Q: The site on the iron donor protein CyaY is largely an exposed sheet, where greasy side chains lie among polar ones. How can a binder cover the former while satisfying the latter?

The target sequence is: MSDSAFESLADSLLAALEEGIGAHADAELQGGILTVDGHDGTWVVNKHAPTRQIWLSSPQSGARHYAFDAASSQWKDTRGGPDLLAHLSAELGVSLEWRPS

The starting nanobody, numbered sequentially rather than by an antibody scheme, is: QVQLVESGGGMVQPGGSLRLSCAASGFTFSDEMMSWVRRAPGKGPEWVSTIMPDGSFPNYADSVKGRFTISRDNAKNTLYLQMNSLKPEDTALYYCAADDSYEGKLHWGQGTQVTVSS

Predicted starting complex, target first:
Amino acid sequence: MSDSAFESLADSLLAALEEGIGAHADAELQGGILTVDGHDGTWVVNKHAPTRQIWLSSPQSGARHYAFDAASSQWKDTRGGPDLLAHLSAELGVSLEWRPS
Amino acid sequence: QVQLVESGGGMVQPGGSLRLSCAASGFTFSDEMMSWVRRAPGKGPEWVSTIMPDGSFPNYADSVKGRFTISRDNAKNTLYLQMNSLKPEDTALYYCAADDSYEGKLHWGQGTQVTVSS
Repeated sequence: MSDSAFESLADSLLAALEEGIGAHADAELQGGILTVDGHDGTWVVNKHAPTRQIWLSSPQSGARHYAFDAASSQWKDTRGGPDLLAHLSAELGVSLEWRPS
Repeated sequence: QVQLVESGGGMVQPGGSLRLSCAASGFTFSDEMMSWVRRAPGKGPEWVSTIMPDGSFPNYADSVKGRFTISRDNAKNTLYLQMNSLKPEDTALYYCAADDSYEGKLHWGQGTQVTVSS
């Protein structure tokens, strides 16, 4: 995956997360960093260009890293957990959706 | 070679305090999220706290929230955990963890033992 392809996918993802979460919680996207303020603390979701990953710091589950898998169109947990959308949906209690195009 | 060396553990009475340190080398410390993870006797690893590369947005497990404070000094390549109001259930081997995003591999130190005797 090229740097520009990663940036386009990551920016699309973060914008969709801000919109979908923002209907239910205080979400703000600035400078490639999405913050979500909840009762349990702050979720931080940001893009990490050197590794072409999305990074999550969750106040419930800690640090997670996600890489895009073109075959499934999912941001897969690099350590084998649930994909990014499934994980955030479960923790935030919302139904989140995203597609690469 | 990534190295993480935890220190500052010991024996303490309930209600006591300890400060853990983790000296990091072999990677660009300031580029990585850093975490504390603990392993109580007979149990699997339990996430304790995470801090962003620049020291922002510290996060804590519910079981330690309000009692523990994570911090980092990027100039010294050192991660800290201030533990206050310690309880017997905080007894565990405490590890400093770095997620090597290039290899998809989590690095752990040797751990430092914290024992809170009741």

A: It must fit closely and replace the hydrogen bonds that buried groups would otherwise make with water. None of these binders has been made or tested, so all structures and binding effects are predictions. Each mutant is built on the best design so far and compared with it.

Q: Could M33L with T50S cost the binder some of its grip?

A: Yes, the predicted grip loosens. In CDR1, M33 rests against target W55, A63 and H65, while T50 in CDR2 grazes target S57, G62 and A63. The mutant has no reliable pose, so neither substitution can be singled out.

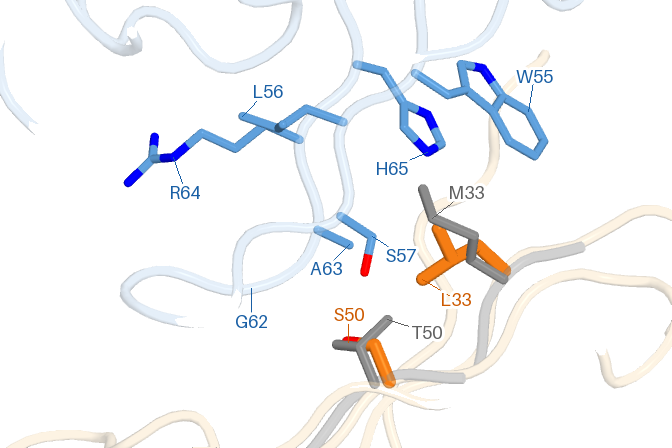
M33L and T50S near target W55, S57, A63 and H65, with old side chains gray, new ones orange and target residues blue. These views use one predicted model apiece and draw its polar contacts as dashes; the description keeps to bonds found in a majority of the models.

Q: Does L106Q impair binding?

A: No, it improves predicted binding and is carried forward. Leucine at this CDR3 position only brushes target R79, whereas glutamine lies against it and forms a hydrogen bond. An amide oxygen probably suits arginine's donor groups better than a hydrocarbon does.

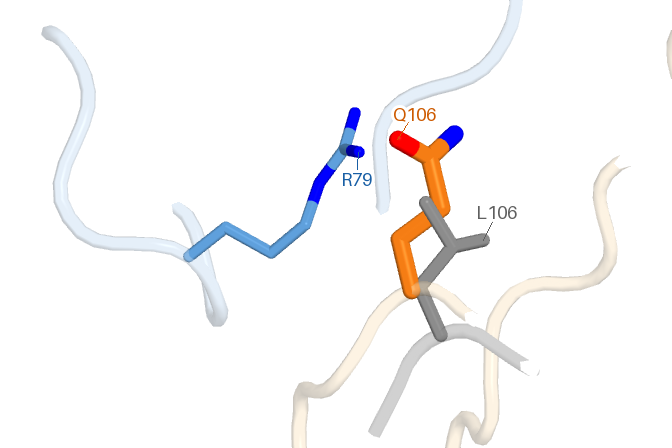
L106Q beside target R79.

Q: How should S56A with P58K rank against the best design so far?

A: Far below it in predicted binding. Neither original CDR2 residue holds a steady contact with the target, and the mutant cannot be placed confidently, so the contacts leave this loss unexplained.

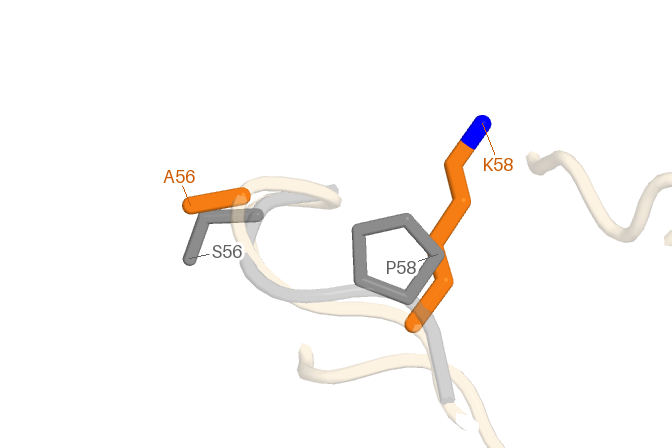
S56A and P58K, with no target residue close enough to draw.

Q: Tell me if E32V with S101N compromises binding.

A: Yes, modelled binding is compromised. In CDR3, S101 packs against target W55 and hydrogen-bonds through its backbone to target Q53. Asparagine keeps the packing but loses the bond, perhaps because its bulk shifts the loop. In CDR1, E32V gives up a faint contact with target W55 and may share the blame.

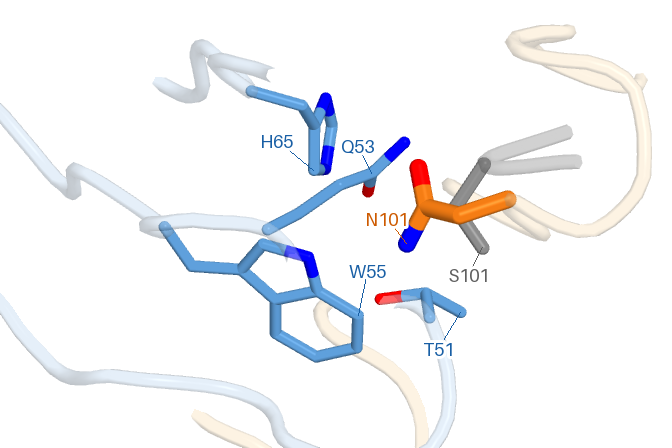
S101N among target T51, Q53, W55 and H65.

Q: What happens to binding with F57P?

A: It is predicted to get much weaker. The CDR2 phenylalanine covers target I33, T35 and V44, but proline scarcely reaches V44. Binder M52 gains packing with target W55, and binder D54 a hydrogen bond to target N46, yet these apparently cannot repay uncovering a largely hydrophobic patch.

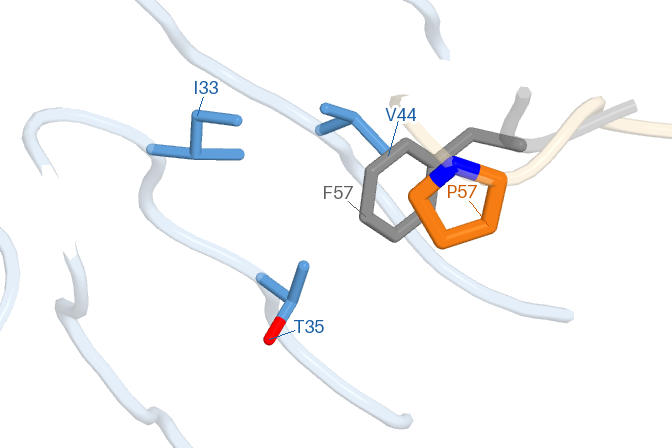
F57P opposite target I33, T35 and V44.

Q: Could K105E with Q106L loosen the grip?

A: Yes, the computed grip loosens. Binder position 105 makes no lasting contact with either charge. Restoring leucine at 106 removes the hydrogen bond and close packing with target R79, the likely cause given what L106Q does alone.

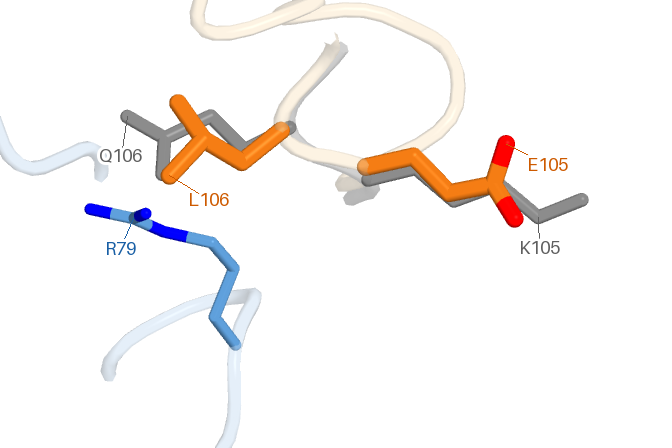
K105E and Q106L with target R79.

Q: Do D31N, S35N and F57L together impair binding?

A: Yes, predicted binding is severely impaired. Beforehand, binder D31 skims target H48 and W55, binder S35 skims target A63, and binder F57 covers the patch around target I33. No dependable pose emerges for the mutant, and the damage cannot be divided among the three.

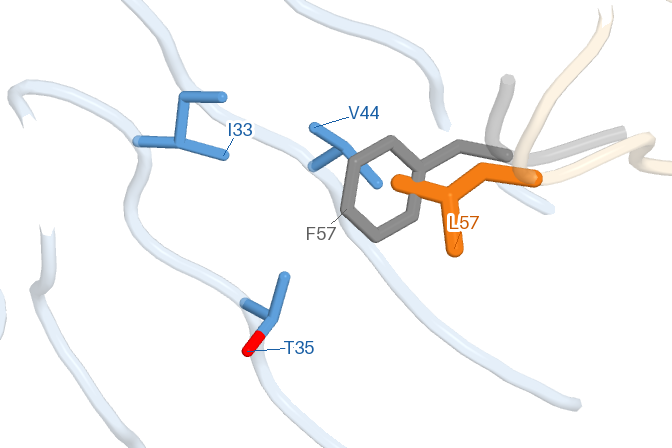
F57L near target I33, T35 and V44.

Q: Where does N59E with Y102A rank against the best design so far?

A: Far below it, with no trustworthy predicted pose. In CDR2, N59 hydrogen-bonds to target S57 and the backbone of target T42 and S57, and leans on target P59. In CDR3, Y102 lies against target T51. Glutamate's side chain cannot donate hydrogen bonds as an amide can, and alanine lacks the ring, so either could matter.

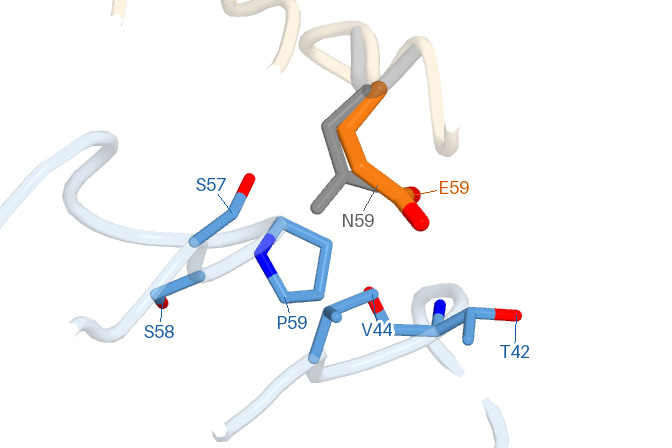
N59E, overlaid on the earlier pose, near target T42, S57 and P59.

Q: Tell me whether D31M compromises binding.

A: It does, according to the prediction. At this CDR1 position, aspartate and methionine both make only glancing contact with target H48 and W55. The greasier side chain gains no packing, and the contacts do not explain the decline.

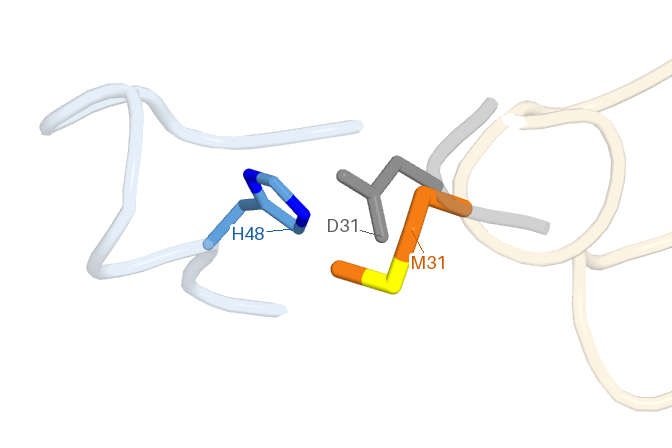
D31M beside target H48.

Q: What happens if we go with S101Y?

A: Predicted binding gets weaker. Tyrosine gives up serine's backbone hydrogen bond to target Q53 and its packing with target W55. It settles on target T51, which neighbouring binder Y102 stops touching. Together with the asparagine mutant, this suggests that a small residue seats the loop better.

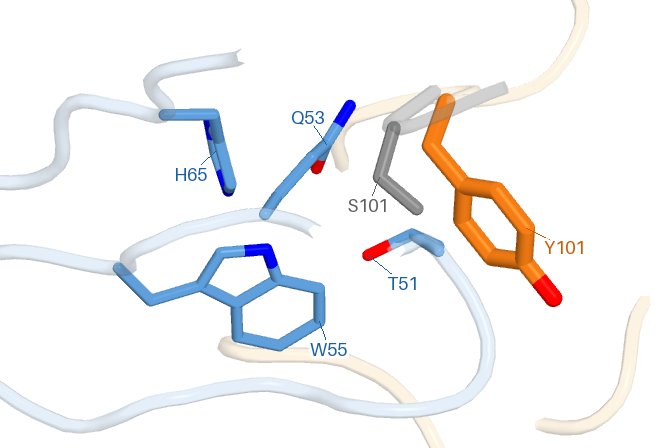
S101Y among target T51, Q53, W55 and H65.

Q: Could M52F with E103T cost the binder some grip?

A: No, the predicted grip tightens, and both are kept. In CDR2, M52 hardly reaches target N46 and S57, while phenylalanine presses against both and against target V44. Binder position 103 has no steady contact before or after. A broad ring lying on the sheet is a plausible explanation, although neither substitution is assessed alone.

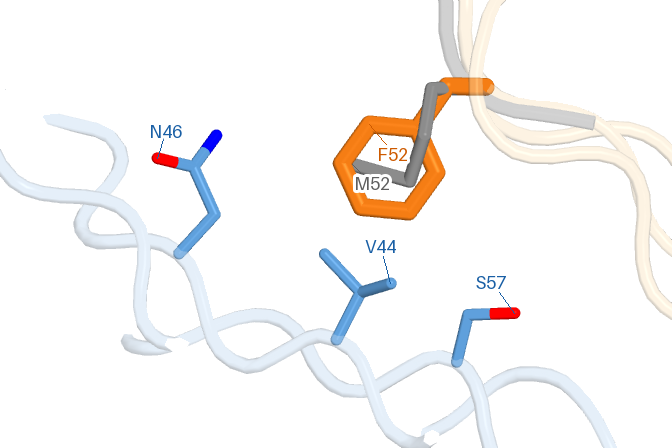
M52F facing target V44, N46 and S57.

Q: Does P53D impair binding?

A: Yes, computed binding is impaired. The CDR2 proline sits against target W55, whereas aspartate here only grazes that residue and target H48. It seems to surrender nonpolar packing without finding a hydrogen bond for its carboxylate.

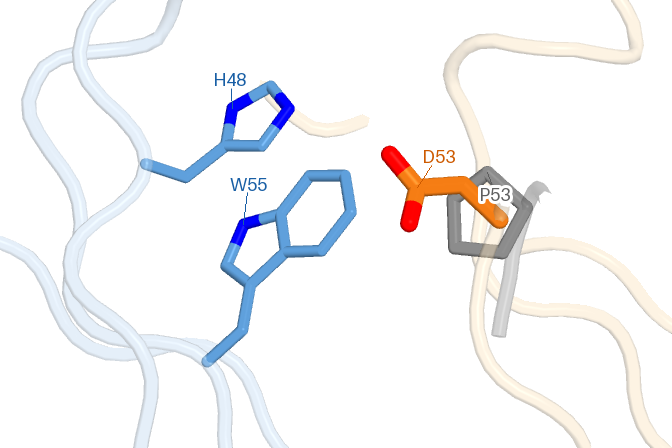
P53D beside target H48 and W55.

Q: How should Y102R rank against the best design so far?

A: About level in predicted binding, so tyrosine stays. In this design binder Y102 no longer has a persistent target contact, and arginine makes none either, which may be why such different chemistry is tolerated.

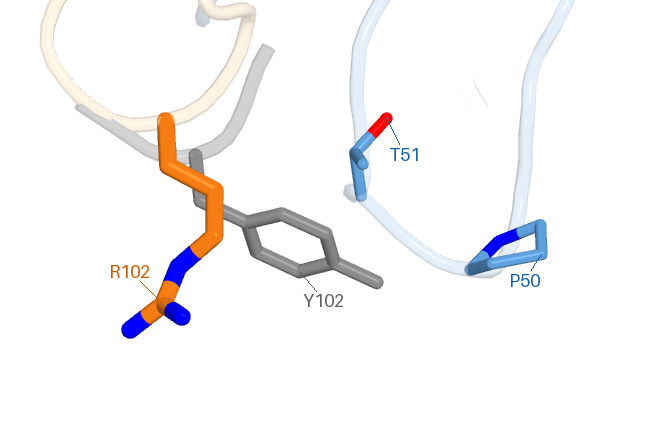
Y102R near target P50 and T51.

Q: Tell me if F52Y, D99K and G104I compromise binding.

A: Yes, predicted binding falls sharply, and the pose becomes uncertain. Beforehand, binder F52 covers target V44, N46 and S57. In CDR3, D99 touches target H65 and forms a salt bridge with target R79, while G104 brushes target T78 and R79. Lysine could repel the arginine, isoleucine could crowd the loop, or tyrosine could bury an unpaired hydroxyl, but these possibilities cannot be separated.

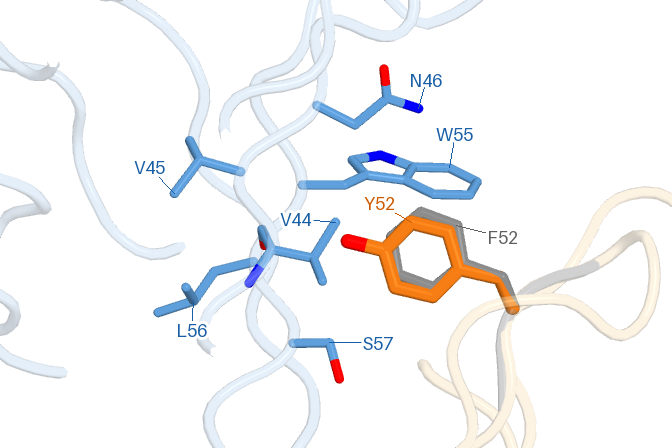
F52Y, overlaid on the earlier pose, near target V44, N46, W55 and S57.

Q: What happens to binding with M33F and Y102E?

A: It is expected to weaken. Phenylalanine keeps methionine's contacts with target W55, A63 and H65 and adds target L56 and S57, while binder position 102 still lacks a steady partner. The contacts do not account for the loss, and touching more of the target evidently guarantees no gain.

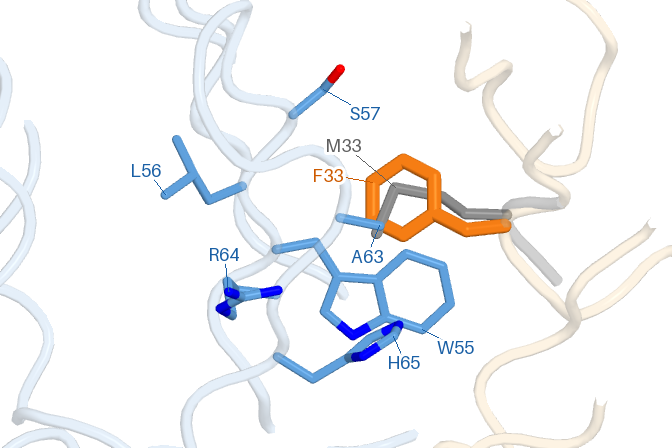
M33F among target W55, L56, S57, A63 and H65.

Q: Could P53D, F57L and P58K together loosen the grip?

A: No, the predicted grip tightens greatly, and all three are carried forward. Binder D53 now hydrogen-bonds to target H48 and packs against it as well as target W55. Binder L57 keeps target I33 but trades target T35 and V44 for N46. Binder K58, like the proline it replaces, has no steady contact.

The surroundings shift too. Binder T50, F52 and N59 gain packing with target S57, W55 and V44, respectively. Binder W47 leaves target G62, binder N59 leaves target P59, and binder D62 escapes the like charge of target D40. Each substitution appears in an earlier losing mutant, so context seems decisive. Perhaps removing both prolines lets CDR2 settle differently.

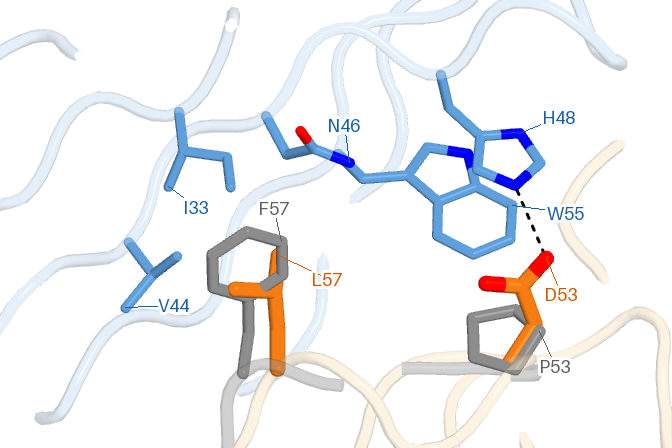
P53D and F57L, with the binders superimposed, near target I33, V44, N46, H48 and W55.

Q: Does F52V impair binding?

A: Yes, modelled binding is badly impaired. The ring spans target V44, N46, W55 and S57, and valine holds none of them. Binder S101 also loses its packing with target W55. Binder W47 regains target G62, and binder N59 and D62 gain hydrogen bonds to the target backbone, but these apparently cannot replace the central packing.

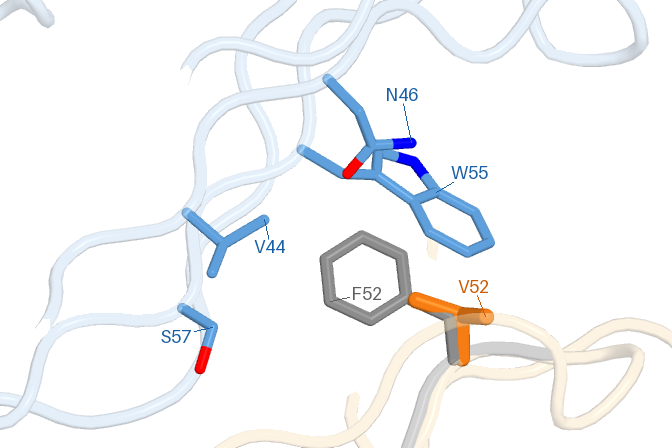
F52V facing target V44, N46, W55 and S57.

Q: How does L57V rank against the best design so far?

A: Below it in predicted binding, so leucine stays. Valine keeps target I33 but contacts target V44 instead of N46. Meanwhile binder F52 loses its packing with target V44 and S57, and binder S101 with target W55. The shorter, beta-branched side chain may disturb how its neighbours sit.

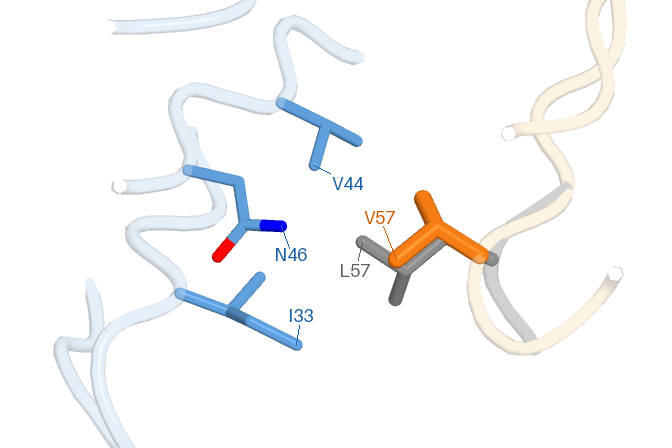
L57V near target I33, V44 and N46.

Q: Which design comes out best overall?

A: The one carrying M52F, P53D, F57L, P58K, E103T and L106Q. It is predicted to bind far better than the starting nanobody, with a confidently modelled interface.

Its sequence is: QVQLVESGGGMVQPGGSLRLSCAASGFTFSDEMMSWVRRAPGKGPEWVSTIFDDGSLKNYADSVKGRFTISRDNAKNTLYLQMNSLKPEDTALYYCAADDSYTGKQHWGQGTQVTVSS

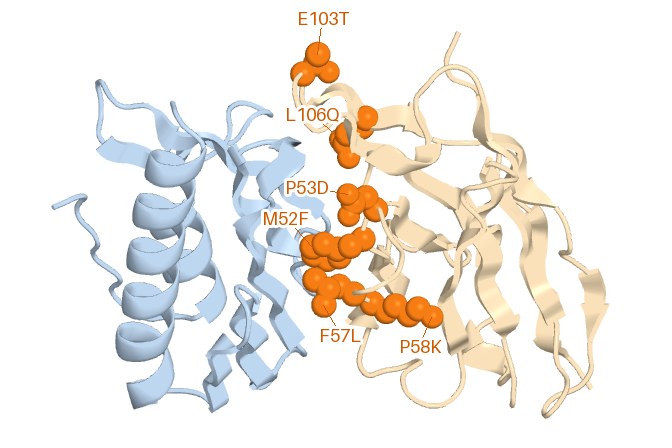
The whole final complex, with the target pale blue, the binder pale orange and the substituted side chains as orange spheres.

Q: What does this target want from a binder?

A: The predictions favor hydrophobic cover over the sheet: binder M33 on target W55, A63 and H65, a phenylalanine at 52 spanning target V44 and W55, and leucine at 57 on target I33 and N46. Around this they favor well-placed polar partners: binder N59 and framework K65 for target T42, a small serine at 101 whose backbone reaches target Q53 and T78, and glutamine at 106 for target R79. Aspartate at 53 suits target H48, but is favored here only alongside binder L57 and K58.

They disfavor valine at binder position 52, proline or valine at 57, methionine at 31 and bulk at 101. Glutamate at 59, lysine at 99 and replacements at 33 look risky, though each is seen only with other substitutions. Above all, they favor judging CDR2 as a unit, since a substitution that loses alone can belong to a winning combination.